# A minibinder against the loops of ribonuclease N1

A leucine in a loop of bacterial ribonuclease N1 offers a greasy side chain to an approaching binder. The site around it includes a second leucine, glycines, a tyrosine, a threonine and several charged residues. The binder is a three-helix miniprotein of 87 residues. All structures and binding outcomes here are computed estimates, and none has been measured.

Target sequence: MARMAAIALLTVSAIGGPAHGYTRPYTPPESSTSTNREQASPTSVIPLSSLPVQAQDVHRRVLSGGPFRYRKDGDVFGNRERLLPRQTRGYYREYTVATPGERSRGARRLVCGGLLVKSPETCFYTADHYQSFQKIDPRR

Starting binder sequence: MTIQGDVERDDKLQAIYQMVKNDPAKLREALRNLRNFRYMSYQDYRRYRRLARRGINARQSRQLAREYYRMYRQYRRFYRKRARAAQ

In the starting model, helix 1 lies against the target's Leu115, Leu116 and Glu121. Helix 2 spans the two leucines and the target's stretch from Thr88 to Tyr91, while helix 3 covers its Arg86 to Thr88. Each trial mutates the working design, meaning the best binder so far, and is compared with it.

## Helix 2 and the target's loops

The binder's Asn33 rests against the target's Leu115 and hydrogen-bonds to its backbone. Is it true that changing Asn33 to Ile weakens binding? Yes, predicted binding is far weaker, and the variant has no reliable placement on the target. An isoleucine side chain cannot form a hydrogen bond, so the likely cost is a backbone group left without its partner.

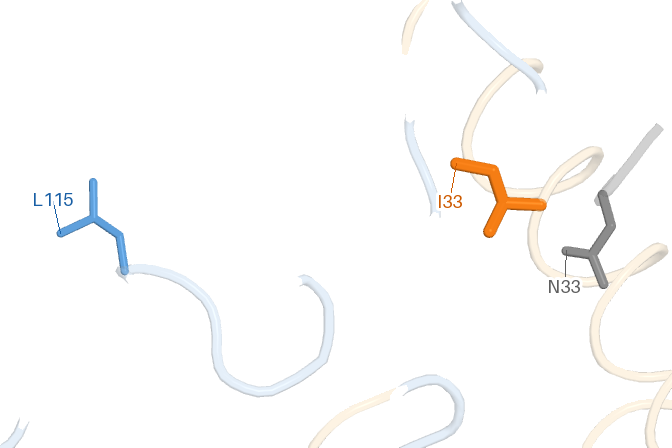
Asn33 to Ile beside the target's Leu115, with the old side chain in gray, the new one in orange and the target in blue. Here and below, any dashes link polar atoms that lie close in one sampled model; the text counts only contacts that most of the models share.

The binder's Phe37 nestles among the target's Thr88, Gly90, Tyr91, Gly114 and Leu115, whereas its Tyr39 has no lasting contact. Is Phe37 to Met, with Tyr39 to Arg, an improvement? No, it is a large step backward in the prediction, and no convincing complex forms. Glycines leave backbone exposed for a flat ring to lie on, so losing Phe37 is the likelier cause, though the mutations are not separated.

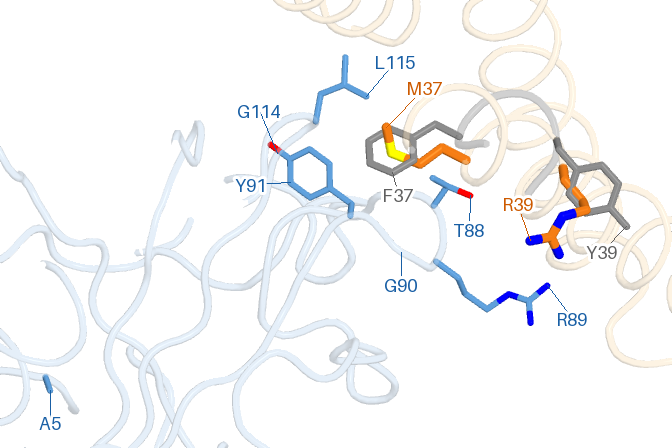
Phe37 to Met and Tyr39 to Arg, with target residues including Thr88, Gly90, Tyr91, Gly114 and Leu115.

The binder's Arg35 is also on helix 2 but holds no steady contact with the target. Should Arg35 to Lys be a priority? There is no particular reason, since predicted binding is about the same. The binder shifts, and the lysine finds no partner either. Exchanging positive side chains outside the interface probably changes little, and the starting design stays.

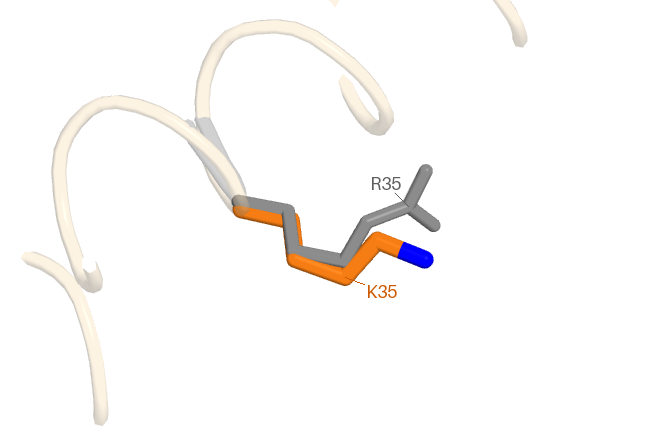
Arg35 to Lys, with no target residue near enough to show.

## Helix 3 and the arginine edge

On helix 3, Leu64 leans on the target's Arg86. Does Leu64 to Phe, together with Arg35 to Trp outside the interface, make a poorer binder? No, modelled binding is comparable. In a shifted pose, Phe64 reaches the target's Arg82 as well as Arg86, the binder's Ser41 gains a hydrogen bond to the target's Thr88, and Trp35 stays free. The extra contacts bring no clear benefit, and neither mutation is kept.

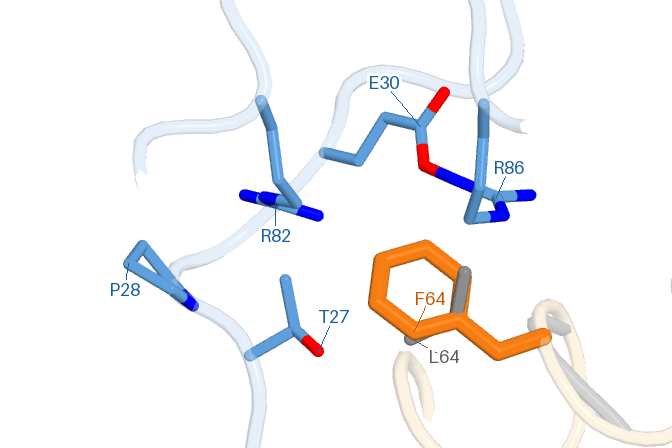
Leu64 to Phe, with target residues including Arg82 and Arg86.

Neither Gln60 nor Ser61 of helix 3 consistently touches the target. Do Gln60 to Leu and Ser61 to Asn improve on the working design? Yes, they are a predicted improvement, and both are carried forward. Leu60 only grazes the target's Glu38, and Asn61 has no partner. The binder moves, however, and its Asp44 gains a hydrogen bond to the target's Thr88, while its Tyr68 gains one to the backbone of the target's Gln87. The benefit may come from this reseating, and neither mutation can be credited alone.

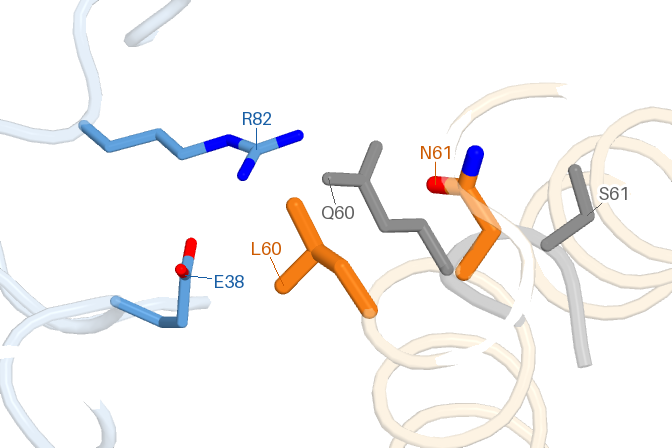
Gln60 to Leu and Ser61 to Asn, with the target's Glu38 and Arg82.

The binder's Asn33 still bonds to the backbone of the target's Leu115, and its Leu64 meets the target's Arg86. Is Asn33 to Glu, with Leu64 to Tyr, worth prioritizing? No, expected binding falls sharply, and the model cannot place the binder with confidence. Position 64 has already tolerated an aromatic ring, which points toward position 33. Glutamate is longer than asparagine, charged, and lacks the amide that can donate a hydrogen bond.

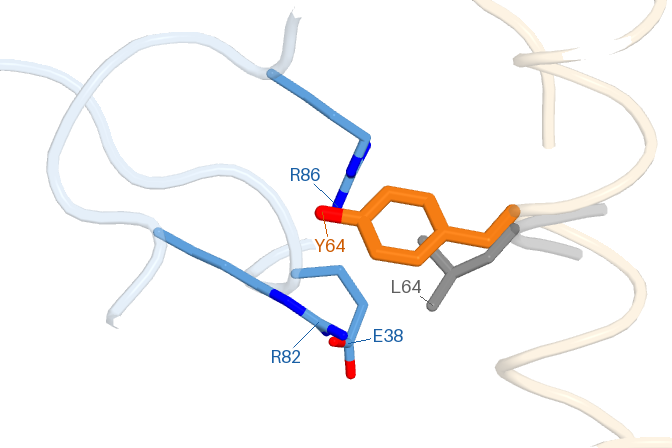
Leu64 to Tyr, with the target's Glu38, Arg82 and Arg86.

## Between the target's Thr88 and Leu116

The binder's Phe37 bridges the target's Thr88 and Leu115 loops, while its Leu60 brushes the target's Glu38. Would a colleague be justified in expecting weaker binding from Phe37 to His with Leu60 to His? Yes, computed binding is much weaker, with no dependable pose. Histidine's smaller, more polar ring plausibly suits the space between the loops poorly, although the change at position 60 may contribute.

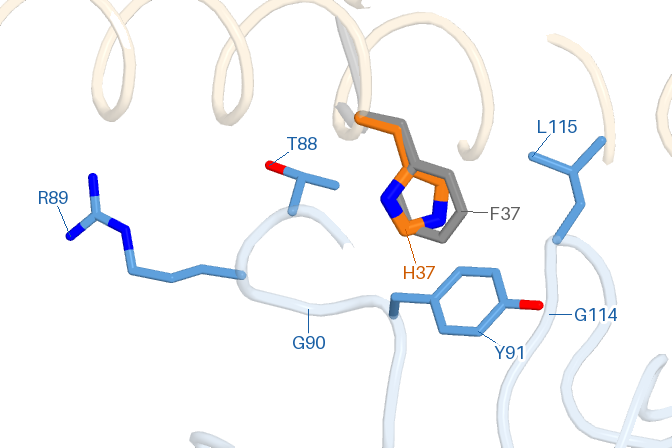
Phe37 to His, with the target's Thr88 to Tyr91, Gly114 and Leu115.

Glu29, on helix 2, lies against the target's Leu116. Is Glu29 to Trp a step forward? No, it is predicted to be a long step back. The tryptophan makes no steady contact, the binder shifts, and its Asp44 loses the hydrogen bond to the target's Thr88. A hydrophobic ring might seem a natural match for leucine, but this one may be too bulky to fit where the flexible glutamate does.

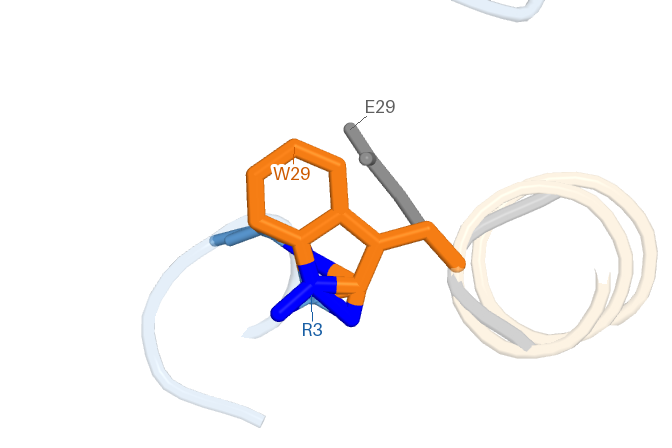
Glu29 to Trp, with the target's Arg3.

The binder's Arg38 follows Phe37 but has no regular partner on the target. Does Arg38 to Ala deserve priority? Yes, predicted binding rises, and the mutation joins the working design. The alanine makes no contact itself. Instead, the target's Thr88 gains hydrogen bonds with the binder's Ser41 and Phe37 backbone, and loses the one with Asp44. Removing a long, positive side chain may let helix 2 settle better against this arginine-bearing loop.

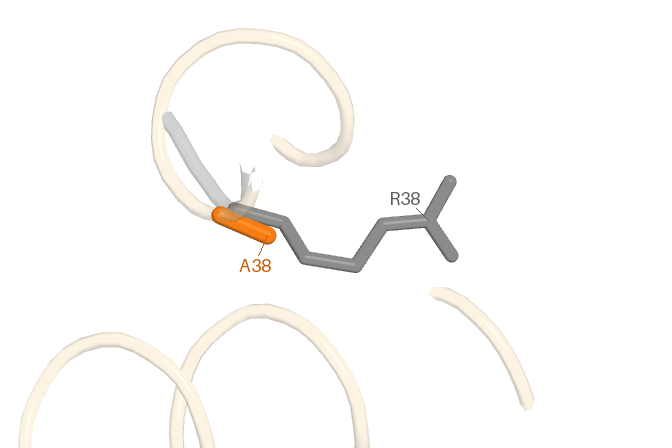
Arg38 to Ala, with no target residue close enough to draw.

The binder's Asn33 holds the backbone of the target's Leu115, and its Phe37 now adds a backbone hydrogen bond to its packing between the loops. Is it true that Asn33 to Leu with Phe37 to Tyr binds more poorly? Yes, far more poorly in the prediction, which gives no trustworthy complex. Leucine, like isoleucine, cannot supply the side-chain hydrogen bond, and that could be enough. Whether tyrosine's added hydroxyl also hurts remains open.

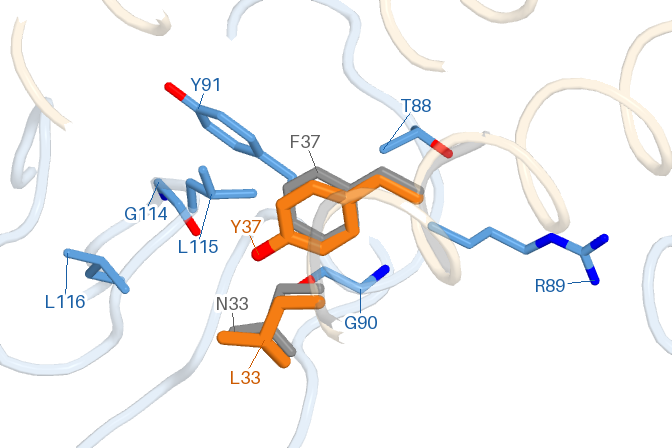
Phe37 to Tyr and Asn33 to Leu, with the target's Thr88 to Tyr91 and Gly114 to Leu116.

## The aromatic contacts and their surroundings

Tyr68, on helix 3, lies against the target's Arg86 and hydrogen-bonds to the backbone of its Gln87. Is Tyr68 to Trp an improvement? No, modelled binding is far worse, and the binder finds no settled position. Tryptophan is still aromatic, but it is wider and has no hydroxyl, so it probably cannot reproduce tyrosine's combination of fit and hydrogen bonding.

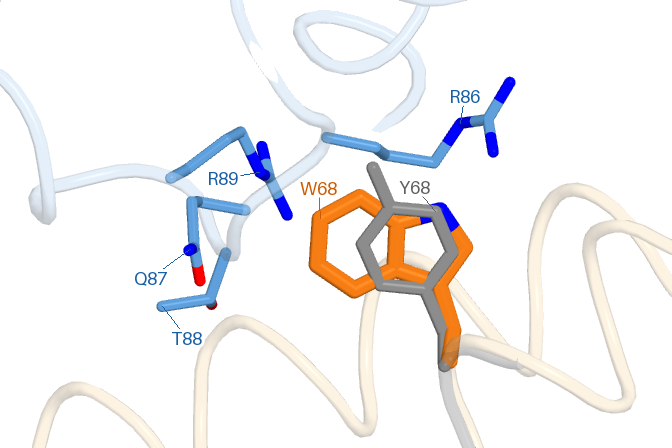
Tyr68 to Trp, with the target's Arg86, Gln87, Thr88 and Arg89.

The binder's Phe37 covers the target's Gly90 and Gly114 and their neighbors. Should Phe37 to Ser be high on the list to make? No, predicted binding drops steeply, and no reliable pose remains. This lone mutation shows that the side chain matters in the model. Serine has the same backbone to offer the target's Thr88, so the loss most likely reflects the missing nonpolar ring.

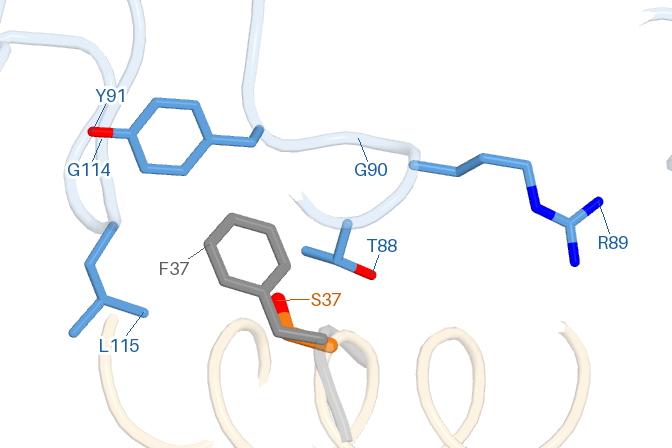
Phe37 to Ser, with the target's Thr88 to Tyr91, Gly114 and Leu115.

Leu51 sits farther along helix 2, with no steady hold on the target. Does Leu51 to Gln weaken binding? No, computed binding is comparable, and the working design keeps its leucine. The pose changes, but glutamine makes no contact either, which probably explains why the added polarity matters so little.

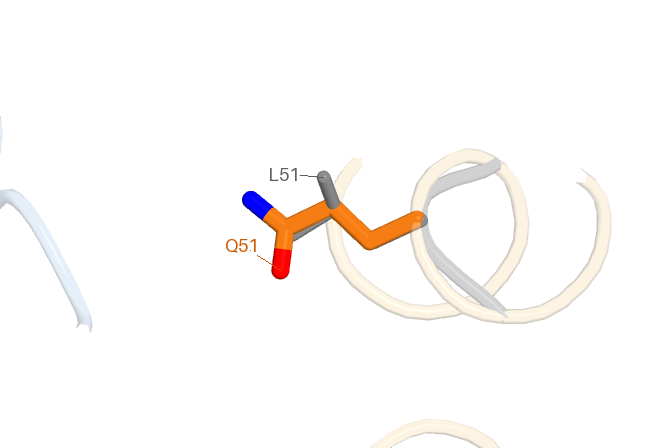
Leu51 to Gln, with no target residue within drawing range.

The binder's Phe37 touches both target loops, including Thr88, Tyr91 and Leu115. Is Phe37 to His, on its own, an advance? No, it is a major predicted setback, without a credible bound arrangement. The mutation is therefore damaging even with the binder's Leu60 intact. A flat ring alone seems insufficient, and the site appears to need phenylalanine's size and nonpolar character too.

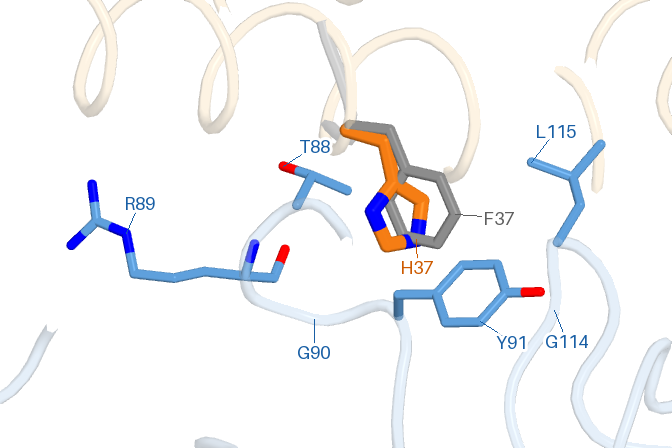
Phe37 to His, shown with target residues including Thr88, Tyr91 and Leu115.

## Helix 1 and the flanks of the site

Ile16, on helix 1, touches the target's Leu115, Leu116 and Glu121, while the binder's Leu51 has no partner. Should Ile16 to Leu with Leu51 to Lys be prioritized? No, expected binding falls. In the shifted complex, Leu16 keeps both target leucines but loses Glu121, and Lys51 makes no contact. Since position 51 tolerates glutamine, the altered branching at position 16 is the likelier cause, though the added charge cannot be excluded.

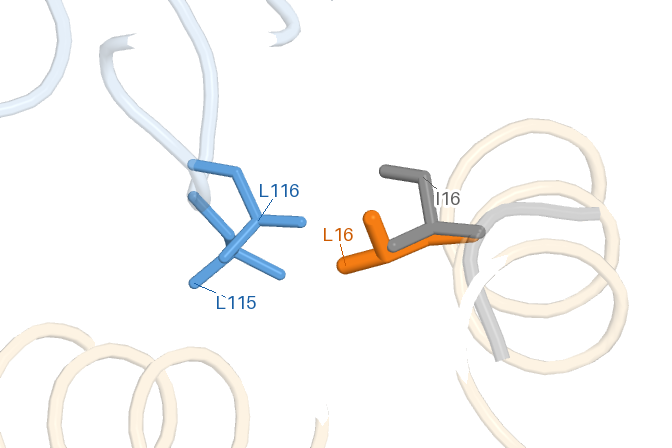
Ile16 to Leu, with the target's Leu115 and Leu116.

The binder's Leu51 remains outside the interface. Is it true that Leu51 to Phe gives a poorer binder? No, predicted binding is about level, and the mutation is not adopted. The ring finds no lasting contact, which may be why it matters little. The binder does shift, and its Phe37 loses the backbone hydrogen bond to the target's Thr88, suggesting that this bond is dispensable.

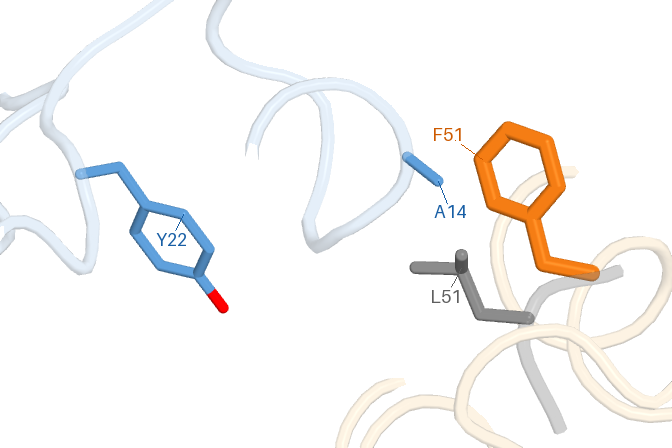
Leu51 to Phe, with the target's Ala14 and Tyr22.

Lys12, on helix 1, only just reaches the target's Glu121, and the binder's Phe37 occupies its seat between the loops. Is Lys12 to Glu with Phe37 to Arg an improvement? No, the prediction is far worse and yields no well-defined complex. Arginine puts a flexible, charged chain in place of the nonpolar ring, and Glu12 could repel the target's Glu121. The other position 37 variants suggest that losing the ring would suffice.

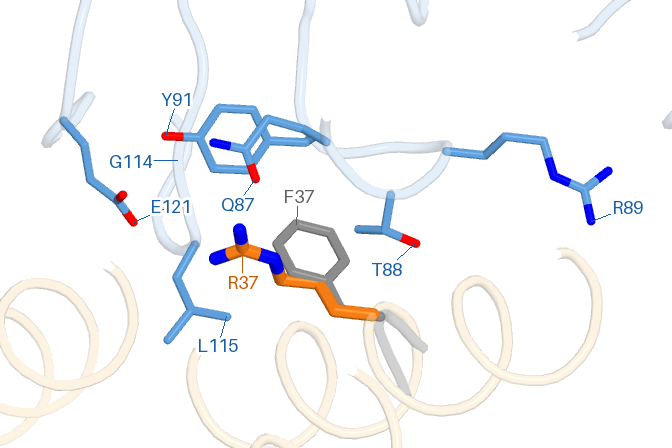
Phe37 to Arg, with target residues including Thr88, Tyr91, Leu115 and Glu121.

Met40, on helix 2, rests against the target's Arg89. Is Met40 to Lys one to make first? No, modelled binding declines. The lysine still touches Arg89, and as the binder shifts, its Gln43 gains a hydrogen bond to that same arginine. The likely penalty is a positive charge beside another, which neutral methionine avoids.

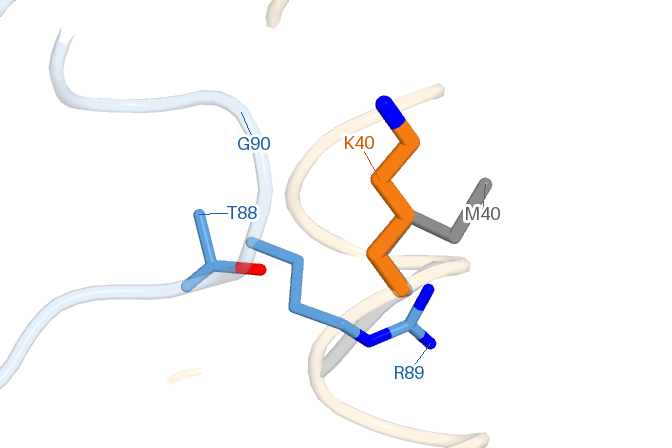
Met40 to Lys, with the target's Thr88, Arg89 and Gly90.

The binder's own Arg82, on helix 3, has no stable contact with the target. Is a colleague's suspicion that Arg82 to Tyr weakens binding borne out? No, the variant is predicted to bind more strongly and becomes the working design. Tyr82 settles against the target's Leu115, and in the adjusted pose the binder's Glu29 gains a hydrogen bond to the backbone of the target's Val117. The ring probably helps bury the leucine, and the new bond may add to the gain.

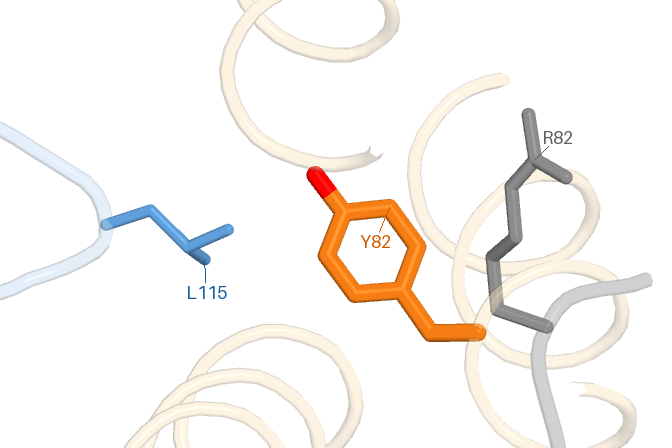
The binder's Arg82 to Tyr, with the target's Leu115.

## The interface as a whole

The best design combines Arg38 to Ala, Gln60 to Leu, Ser61 to Asn and Arg82 to Tyr, and its predicted binding is far better than that of the start.

Final binder sequence: MTIQGDVERDDKLQAIYQMVKNDPAKLREALRNLRNFAYMSYQDYRRYRRLARRGINARLNRQLAREYYRMYRQYRRFYRKYARAAQ

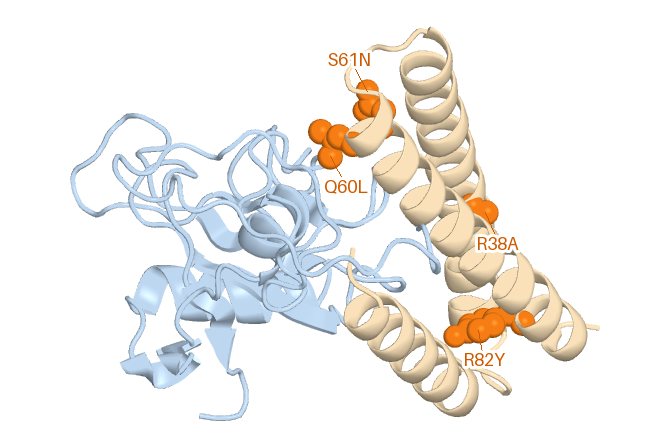
The final complex, with the target in pale blue, the binder in pale orange and the side chains that differ from the start as orange spheres.

What does this target want from a binder? The predictions favor surrounding its Leu115 with nonpolar surface, supplied here by the binder's Ile16, Ala30, Leu34, Phe37 and Tyr82. They favor phenylalanine at position 37 to bridge the two loops, and a short amide, asparagine, at position 33 to bond to the leucine's backbone.

Along the target's Arg86 to Arg89, they favor tyrosine at binder position 68 and neutral methionine at 40. In the final model, the binder's Ser41 also hydrogen-bonds to the target's Thr88, and its Asp44 and Glu67 form salt bridges with the target's Arg89 and Arg86 respectively, though no trial tests those binder positions. The predicted gains all come from positions that initially lack a steady contact, while the changes at 35 and the lone changes at 51 make little difference.

The predictions argue against smaller or more polar side chains at 37, giving up the amide at 33, tryptophan at 29 or 68, and a positive charge at 40. More tentatively, they favor keeping isoleucine at 16.